Q: The target is a Cupin domain-containing protein, with this sequence: MHTISAHQLPIVLQDGEFELRMREEGDMIVNFVKMPAGANFVEPFSHLDGGRCQCPHYGYVLKGRIYTDSEAGRQTYNAGDVFYWAPGHVPGAIDDSEYVDFAPKAEFLELIDGVRKAMGG

The starting minibinder has this sequence: SSLEEEVERALDDLYEVFMGFVENDGTFENNMAMALAFALVMHAEEGEYDEARRVLENFKAFFRDRPRMMRRIDEVERVFEAFLEAVRRAS

In silico complex, binder last:
């Protein structure tokens, strides 16, 4: 039996009220993200080629209202919505939001290493 | 075994559905089914059954015209409904 409670996982990345927690599940990483209203990943993704995440994300919005920006424009998601974020996206929060998503482990770990460097780590 | 043990077993069954999709990565349908199963387990562990039902209904509505996706959703739904039945019997 397994417990999926995000609140017991250590914060992997934090900037103010933004929190990222993660858990490995097979070849995937499960990400639990808390974003305050108005926050986005533009600056954290600044070291990526093209400034956009190329890692596919599969997920679900727990609370609030979020969006992604891509070449196709902006897509918005409300609490209770499922989402797929194709490569080439930049997420953000309209309201104080929480979401969970899955990404391929190897691609996600490379992404998070770049985000840490962009945030001064 | 007790009714509480039946609920725990049914929750384990739902978690095993999630893990089955995790181990079978690569297709869009599998990865979306993985996300659904995870969300249902997460809500079920917290006793948030109305929230879990809402997630399932949102998946079904979004994918209603996608037979390959609906096949995976139906698989997850069957196990989730068995869990809800176990909860109902134990209540």
């Amino acid at each position: 039996m397994h417990t999926i409670s995000a609140h017991q996982l250590p914060i992997v990345l934090q900037d103010g009220e933004f929190e990222l927690r993660m858990r490995e599940e097979g070849d995937m990483i499960v990400n639990f993200v808390k974003m305050p209203a108005g926050a986005n990943f533009v600056e954290p993704f600044s070291h990526l080629d093209g400034g956009r995440c190329q890692c596919p994300h599969y997920g679900y919005v727990l609370k609030g209202r979020i969006y992604t920006d891509s070449e196709a424009g902006r897509q918005t998601y409300n609490a209770g919505d499922v989402f797929y974020w194709a490569p080439g996206h930049v997420p953000g929060a309209i309201d104080d939001s929480e979401y969970v998503d899955f990404a391929p482990k190897a691609e996600f770990l490379e992404l998070i290493d770049g985000v840490r460097k962009a945030m001064g780590g | 075994s007790s009714l509480e043990e039946e609920v725990e077993r049914a929750l384990d069954d739902l978690y095993e559905v999630f893990m089955g999709f995790v181990e079978n990565d690569g297709t869009f349908e599998n990865n979306m089914a993985m996300a659904l199963a995870f969300a249902l387990v997460m809500h079920a562990e917290e006793g948030e059954y109305d929230e879990a039902r809402r997630v399932l209904e949102n998946f079904k509505a979004f994918f209603r015209d996608r037979p390959r996706m609906m096949r995976r959703i139906d698989e997850v739904e069957r196990v989730f409904e068995a869990f809800l039945e176990a909860v109902r019997r134990a209540s």

Structures and outcomes alike come from computational predictions of the interface, not from measurements.

Binder Tyr15, in helix 1, hydrogen-bonds to target His2 and rests against His2 and Ile4. Can you tell me whether Y15R improves or worsens binding?

A: Neither; it looks neutral in the prediction. Arg15 trades those contacts for one with target Met1, so another long side chain can apparently serve beside the target's N-terminus. The starting design remains the incumbent.

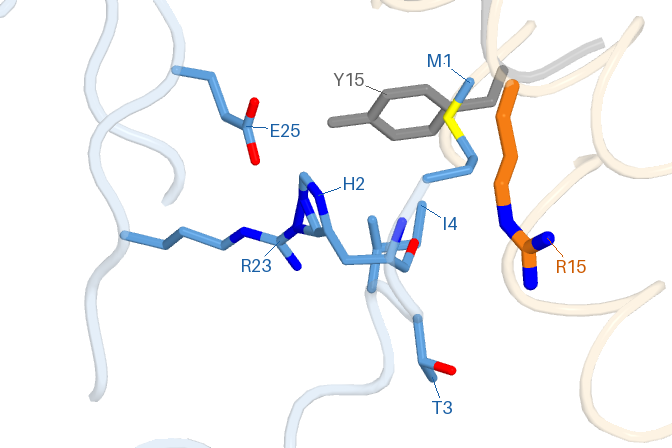
Y15R near target Met1, His2 and Ile4, with the old side chain in gray, the new one in orange and target residues in blue. Dashes in these pictures mark polar contacts in a single prediction; the text goes by what most predictions agree on, which may be fewer bonds.

Q: Binder Asp25 sits in a loop and has no consistent contact with the target. What's the verdict on D25R?

A: Unfavourable, with weaker predicted binding. The candidate cannot be placed reliably on the target, so there are no contacts to explain the loss.

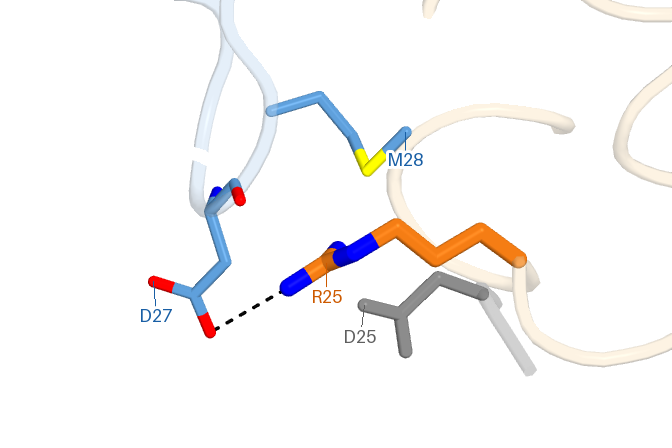
D25R, shown with target Asp27 and Met28.

Q: In helix 2, binder Asn31 lies against target Tyr58 and hydrogen-bonds to it. Should N31I be considered a gain-of-binding variant?

A: No, it is predicted to lose a great deal of binding, and no trustworthy complex emerges. Isoleucine branches at its beta carbon, right beside the backbone, which may fit this helical site poorly.

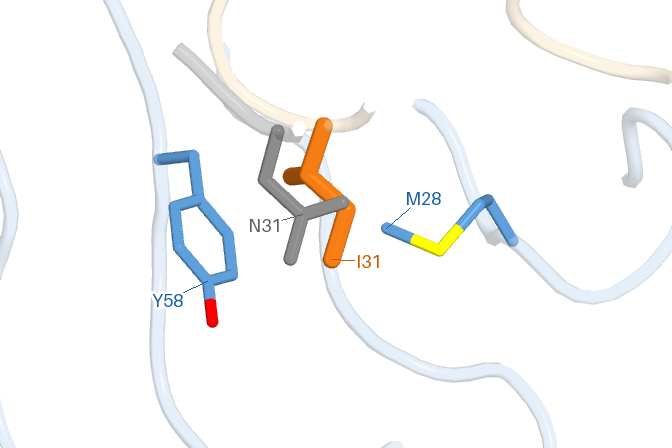
N31I, shown with target Met28 and Tyr58.

Q: Binder Val22, in helix 1, touches target Glu25. Answer with up, down, or flat: how does V22K affect binding?

A: Down, as modelled, and the binder's placement becomes uncertain. A lysine near a glutamate might suggest a salt bridge, but nothing here supports one, and the cause of the loss is unclear.

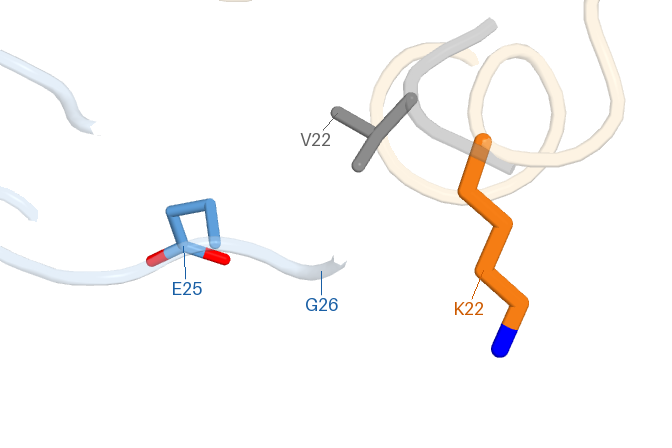
V22K laid onto the incumbent's pose, beside target Glu25 and Gly26.

Q: Back to binder Tyr15, which contacts target His2 and Ile4. Quick question: does Y15T make the binder bind better?

A: No, it is predicted to bind worse. Thr15 touches target His2 and Thr3 but loses the hydrogen bond and the Ile4 contact, while binder Phe28 picks up target Tyr58. Since arginine is tolerated, threonine may be too short, or less comfortable in a helix.

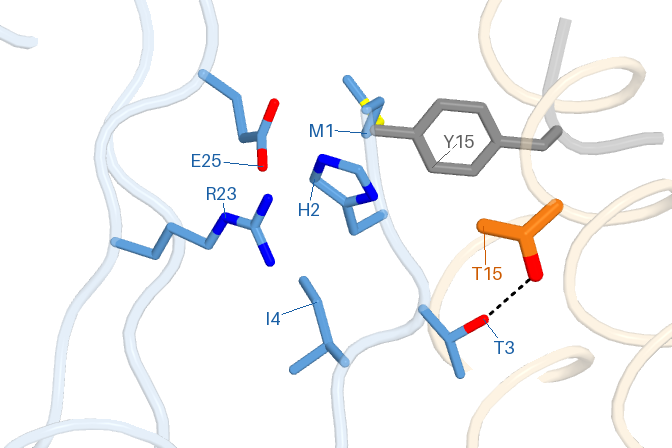
Y15T, shown with target His2, Thr3 and Ile4.

Q: N31V replaces binder Asn31, the hydrogen-bond partner of target Tyr58. Comment on whether it favours or disfavours binding.

A: It strongly disfavours predicted binding, leaving no dependable bound arrangement. Valine and isoleucine share a beta branch, which strengthens the suspicion that this shape is the trouble.

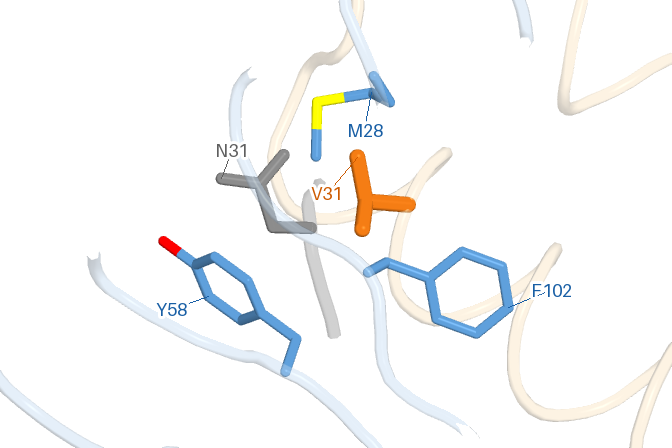
N31V, shown with target Met28, Tyr58 and Phe102.

Q: Binder Ala35, in helix 2, touches target Phe102. Can you tell me whether A35V improves or worsens binding?

A: It improves predicted binding greatly, and this candidate becomes the incumbent. Val35 keeps target Phe102 and also reaches Tyr58 and Gly59. Its two extra methyl groups probably fill space between the aromatic residues, burying nonpolar surface that alanine leaves uncovered.

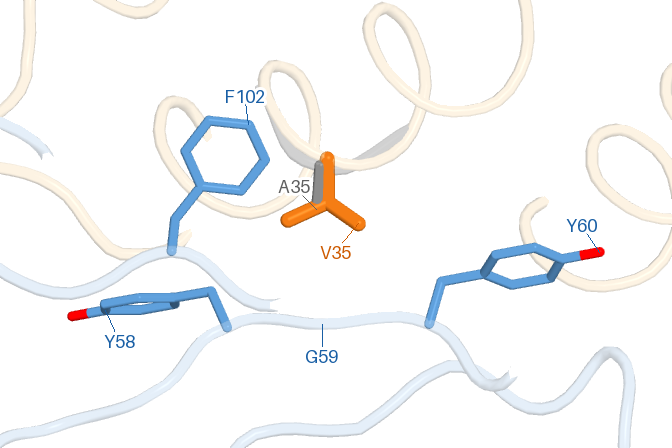
A35V among target Tyr58, Gly59, Tyr60 and Phe102.

Q: Further along helix 2, binder Glu45 touches target Thr3 and hydrogen-bonds to the backbone of Ile4. What's the verdict on E45R?

A: Unfavourable, with weaker computed binding. Arg45 bonds to the backbone of target Thr3 instead and leans on Ile4. Binder Phe18 and Val22 both lose target Glu25, and Phe18 also loses target Phe102. Swapping a hydrogen-bond acceptor for a donor may shift the binder enough to loosen helix 1.

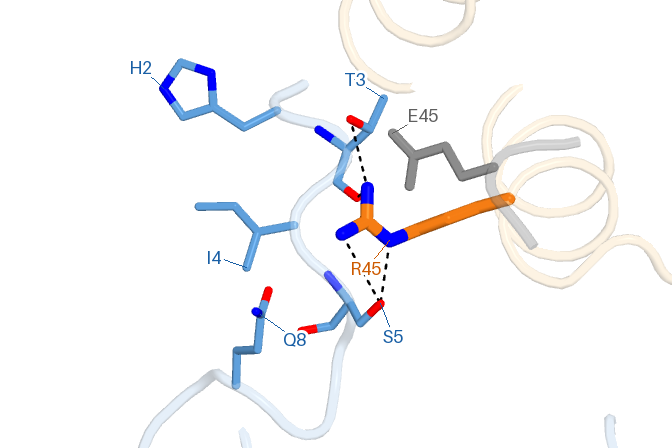
E45R beside target Thr3, Ile4 and Ser5.

Q: Binder Phe18, in helix 1, sits against target Glu25 and Phe102. Should F18Y be considered a gain-of-binding variant?

A: Yes, it gains predicted binding and joins A35V in the incumbent. Tyr18 keeps both contacts and adds a hydrogen bond to target Glu25, while binder Met42 gains target Phe32. The likely benefit is a hydroxyl partner for the carboxylate at no cost in ring packing.

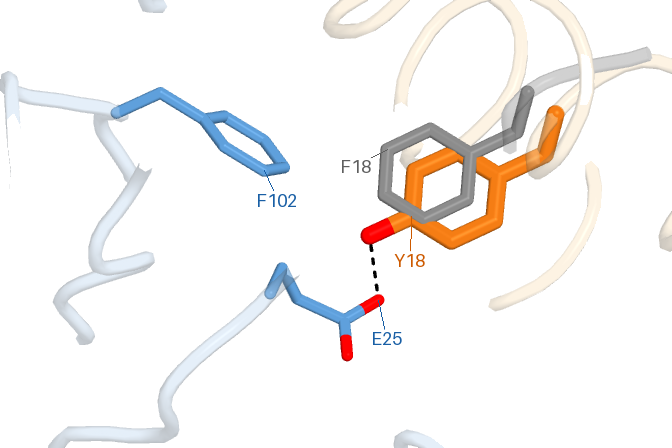
F18Y, shown with target Glu25 and Phe102.

Q: In this incumbent, binder Glu46 of helix 2 hydrogen-bonds to target Ser5. Up, down, or flat: how does E46R affect binding?

A: Flat, by prediction, so Glu46 stays. Arg46 only grazes target Ser5 and Ala6. The lost hydrogen bond seems to be worth little, perhaps because water can replace it.

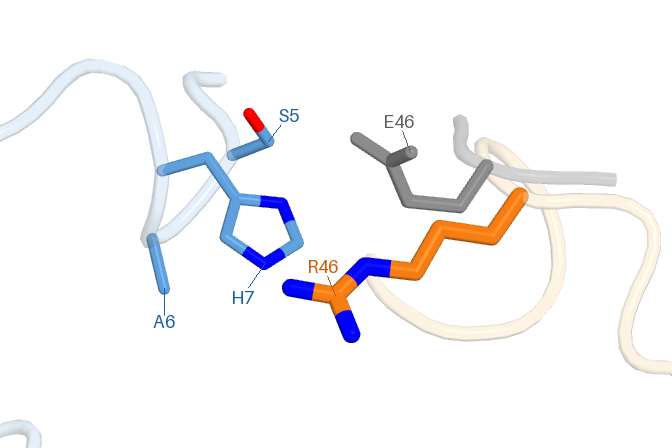
E46R near target Ser5, Ala6 and His7.

Q: Binder Val55, in helix 3, rests on target Tyr60. Does V55H make the binder bind better?

A: No, it is expected to bind worse. His55 touches target Tyr60 and Gly80, and binder Val35 also reaches that tyrosine, but binder His43 loses its hydrogen bond to it. A larger, more polar ring may disturb a spot suited to a compact hydrophobic group.

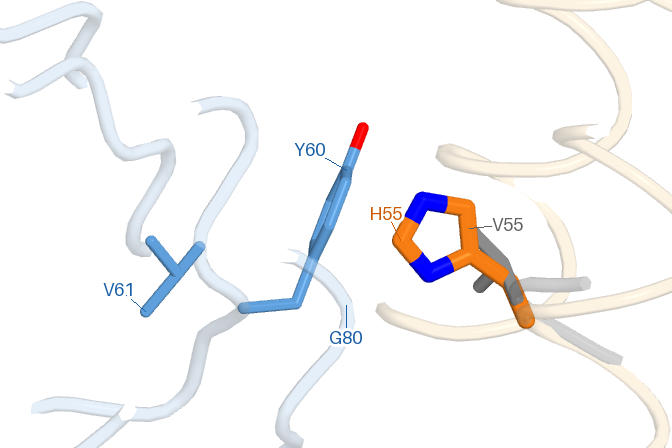
V55H beside target Tyr60, Val61 and Gly80.

Q: Binder Phe38, in helix 2, nestles among target Ile4, Val30, Phe32, Val100 and Phe102. Comment on whether F38A favours or disfavours binding.

A: It disfavours binding in the prediction. Ala38 retains only target Phe102, probably leaving a hydrophobic pocket unfilled. Binder Glu45 gains a hydrogen bond to target Thr3, but binder Glu46, Asn58 and Phe62 lose their respective contacts with target Ser5, Gly80 and Val82.

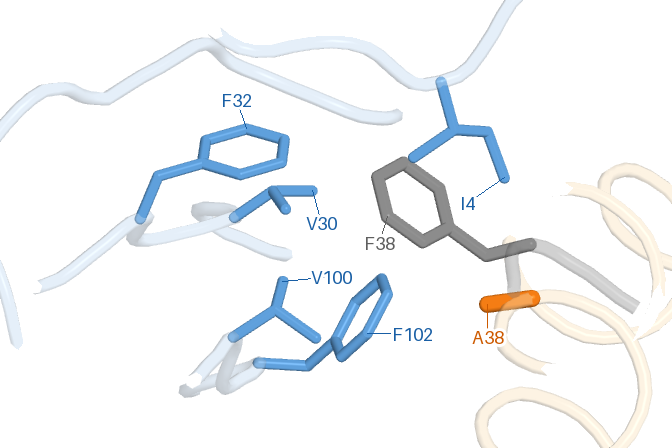
F38A among target Ile4, Val30, Phe32, Val100 and Phe102.

Q: F38M puts methionine where binder Phe38 meets that same hydrophobic cluster. Can you tell me whether it improves or worsens binding?

A: It worsens modelled binding. Met38 reaches target Ile4, Val100 and Phe102 but misses Val30 and Phe32, and binder Glu46, Asn58 and Phe62 lose the same contacts as with alanine. Being hydrophobic seems insufficient; the pocket probably prefers a broad, rigid ring.

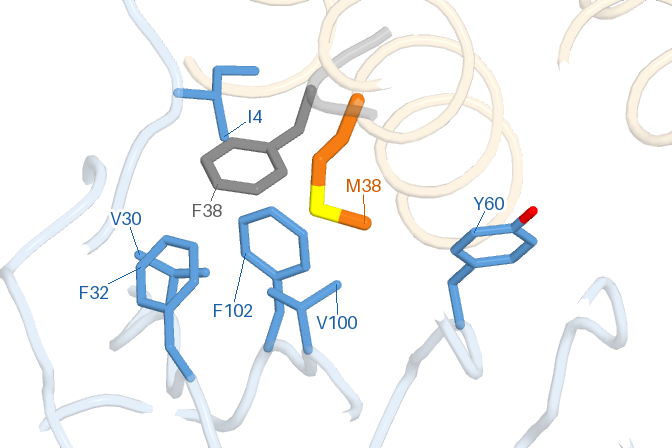
F38M among target Ile4, Val30, Phe32, Val100 and Phe102.

Q: Binder Tyr18 lies against target Glu25 and Phe102, hydrogen-bonding to the glutamate. What's the verdict on Y18L?

A: Very unfavourable, with much weaker predicted binding. Leu18 makes no lasting contact with the target. Binder Phe38 exchanges target Val100 for Glu25, while binder Met32 and Val35 gain target Val82 and Tyr60, respectively. Leucine presumably lacks the reach and flat face of either aromatic residue, as well as tyrosine's hydroxyl.

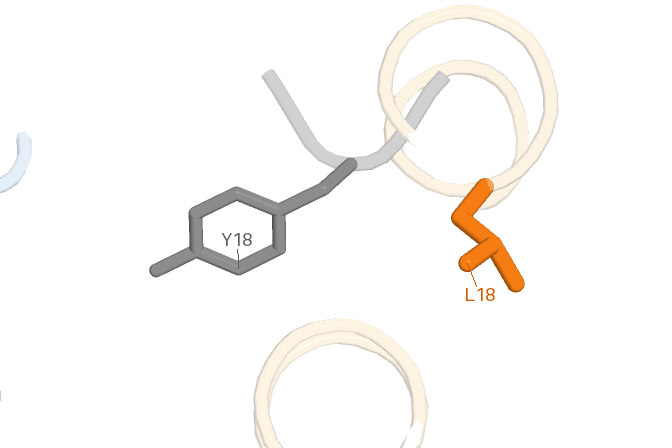
Y18L with the old binder laid onto the new pose, where no target residue is close enough to be drawn.

Q: Binder Phe62, in helix 3, touches target Val82. Should F62Y be considered a gain-of-binding variant?

A: No, the predicted effect is neutral, and Phe62 stays. Tyr62 still touches target Val82, while binder Glu46 loses its bond to target Ser5. The ring appears to do the same job with or without a hydroxyl.

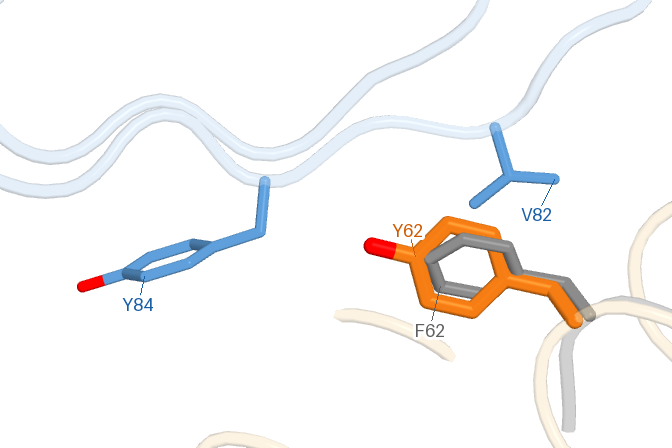
F62Y beside target Val82 and Tyr84.

Q: Binder Ala39, in helix 2, contacts target Tyr60. Up, down, or flat: how does A39V affect binding?

A: Up, as computed, so this substitution is carried into the incumbent. Val39 still meets target Tyr60, binder Met32 gains target Val82 and Tyr84, and binder Glu45 settles against target Ile4. In exchange, binder Phe38 and Met42 lose target Phe32, and binder His43 loses its bond to target Tyr60. Valine may cover the tyrosine ring better, though the benefit could also come from the wider adjustment.

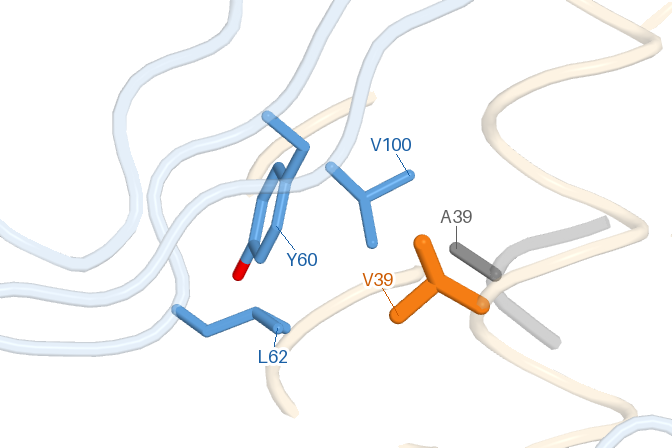
A39V, shown with target Tyr60, Leu62 and Val100.

Q: Binder Leu11, in helix 1, has no regular partner on the target. Does L11A make the binder bind better?

A: No, predicted binding stays about the same, and the incumbent stands. Ala11 picks up target Met1, but a small contact with a chain end probably adds little.

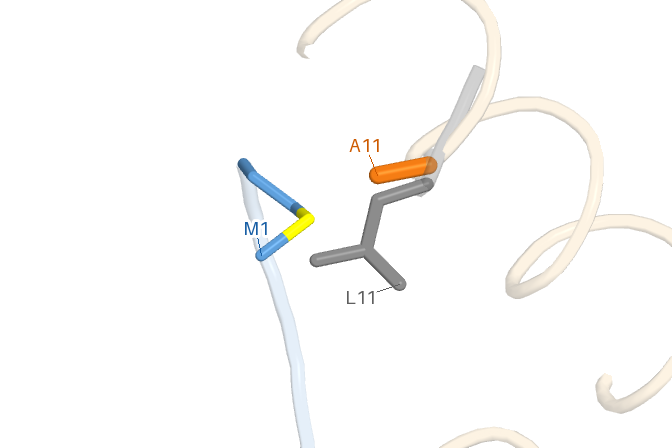
L11A near target Met1.

Q: In the incumbent, binder Asn31 still touches target Tyr58, though without the hydrogen bond. Comment on whether N31Y favours or disfavours binding.

A: It does neither in the prediction, so Asn31 stays. Tyr31 lies against target Met28 and Tyr58. Bulk alone seems acceptable, consistent with beta branching being the problem for isoleucine and valine, although those candidates come from a different incumbent.

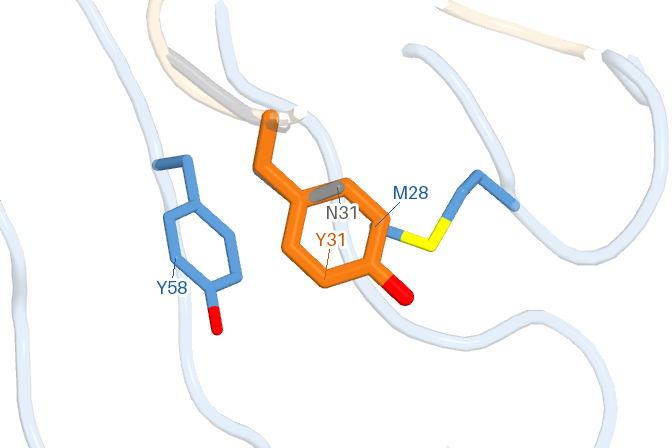
N31Y beside target Met28 and Tyr58.

Q: Which design comes out best overall?

A: The one carrying F18Y, A35V and A39V. It is predicted to bind far better than the starting design, and its interface is modelled with confidence. Its sequence is: SSLEEEVERALDDLYEVYMGFVENDGTFENNMAMVLAFVLVMHAEEGEYDEARRVLENFKAFFRDRPRMMRRIDEVERVFEAFLEAVRRAS

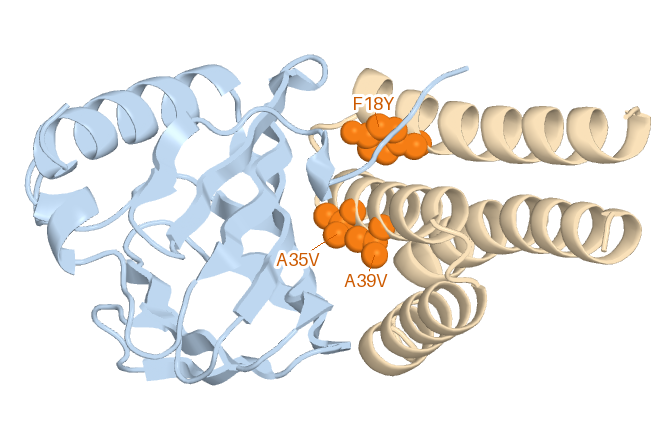
The whole final complex, with the target in pale blue, the binder in pale orange and the side chains from F18Y, A35V and A39V as orange spheres.

Q: What does this target want from a binder?

A: The predictions favour a closely fitting hydrophobic face on helix 2. Valine suits binder position 35, against target Tyr58, Gly59 and Phe102, and position 39, against target Tyr60. Position 38 does best with phenylalanine, among target Ile4, Val30, Val100 and Phe102.

On helix 1, they favour tyrosine at 18, which both packs and hydrogen-bonds to target Glu25, and a long side chain at 15 beside the target's N-terminus. Elsewhere they support keeping binder Glu45, which bonds to the target's backbone, and binder Val55 on target Tyr60. Binder positions 11, 46 and 62 tolerate the one substitution tried at each.

They argue against beta-branched residues at binder position 31, giving up the rings at 18 or 38, threonine at 15, histidine at 55, and lysine at 22 or arginine at 25 or 45. The site matters as much as the side chain: valine sharply lowers predicted binding at 31, yet gives the largest gain one helical turn away, at 35.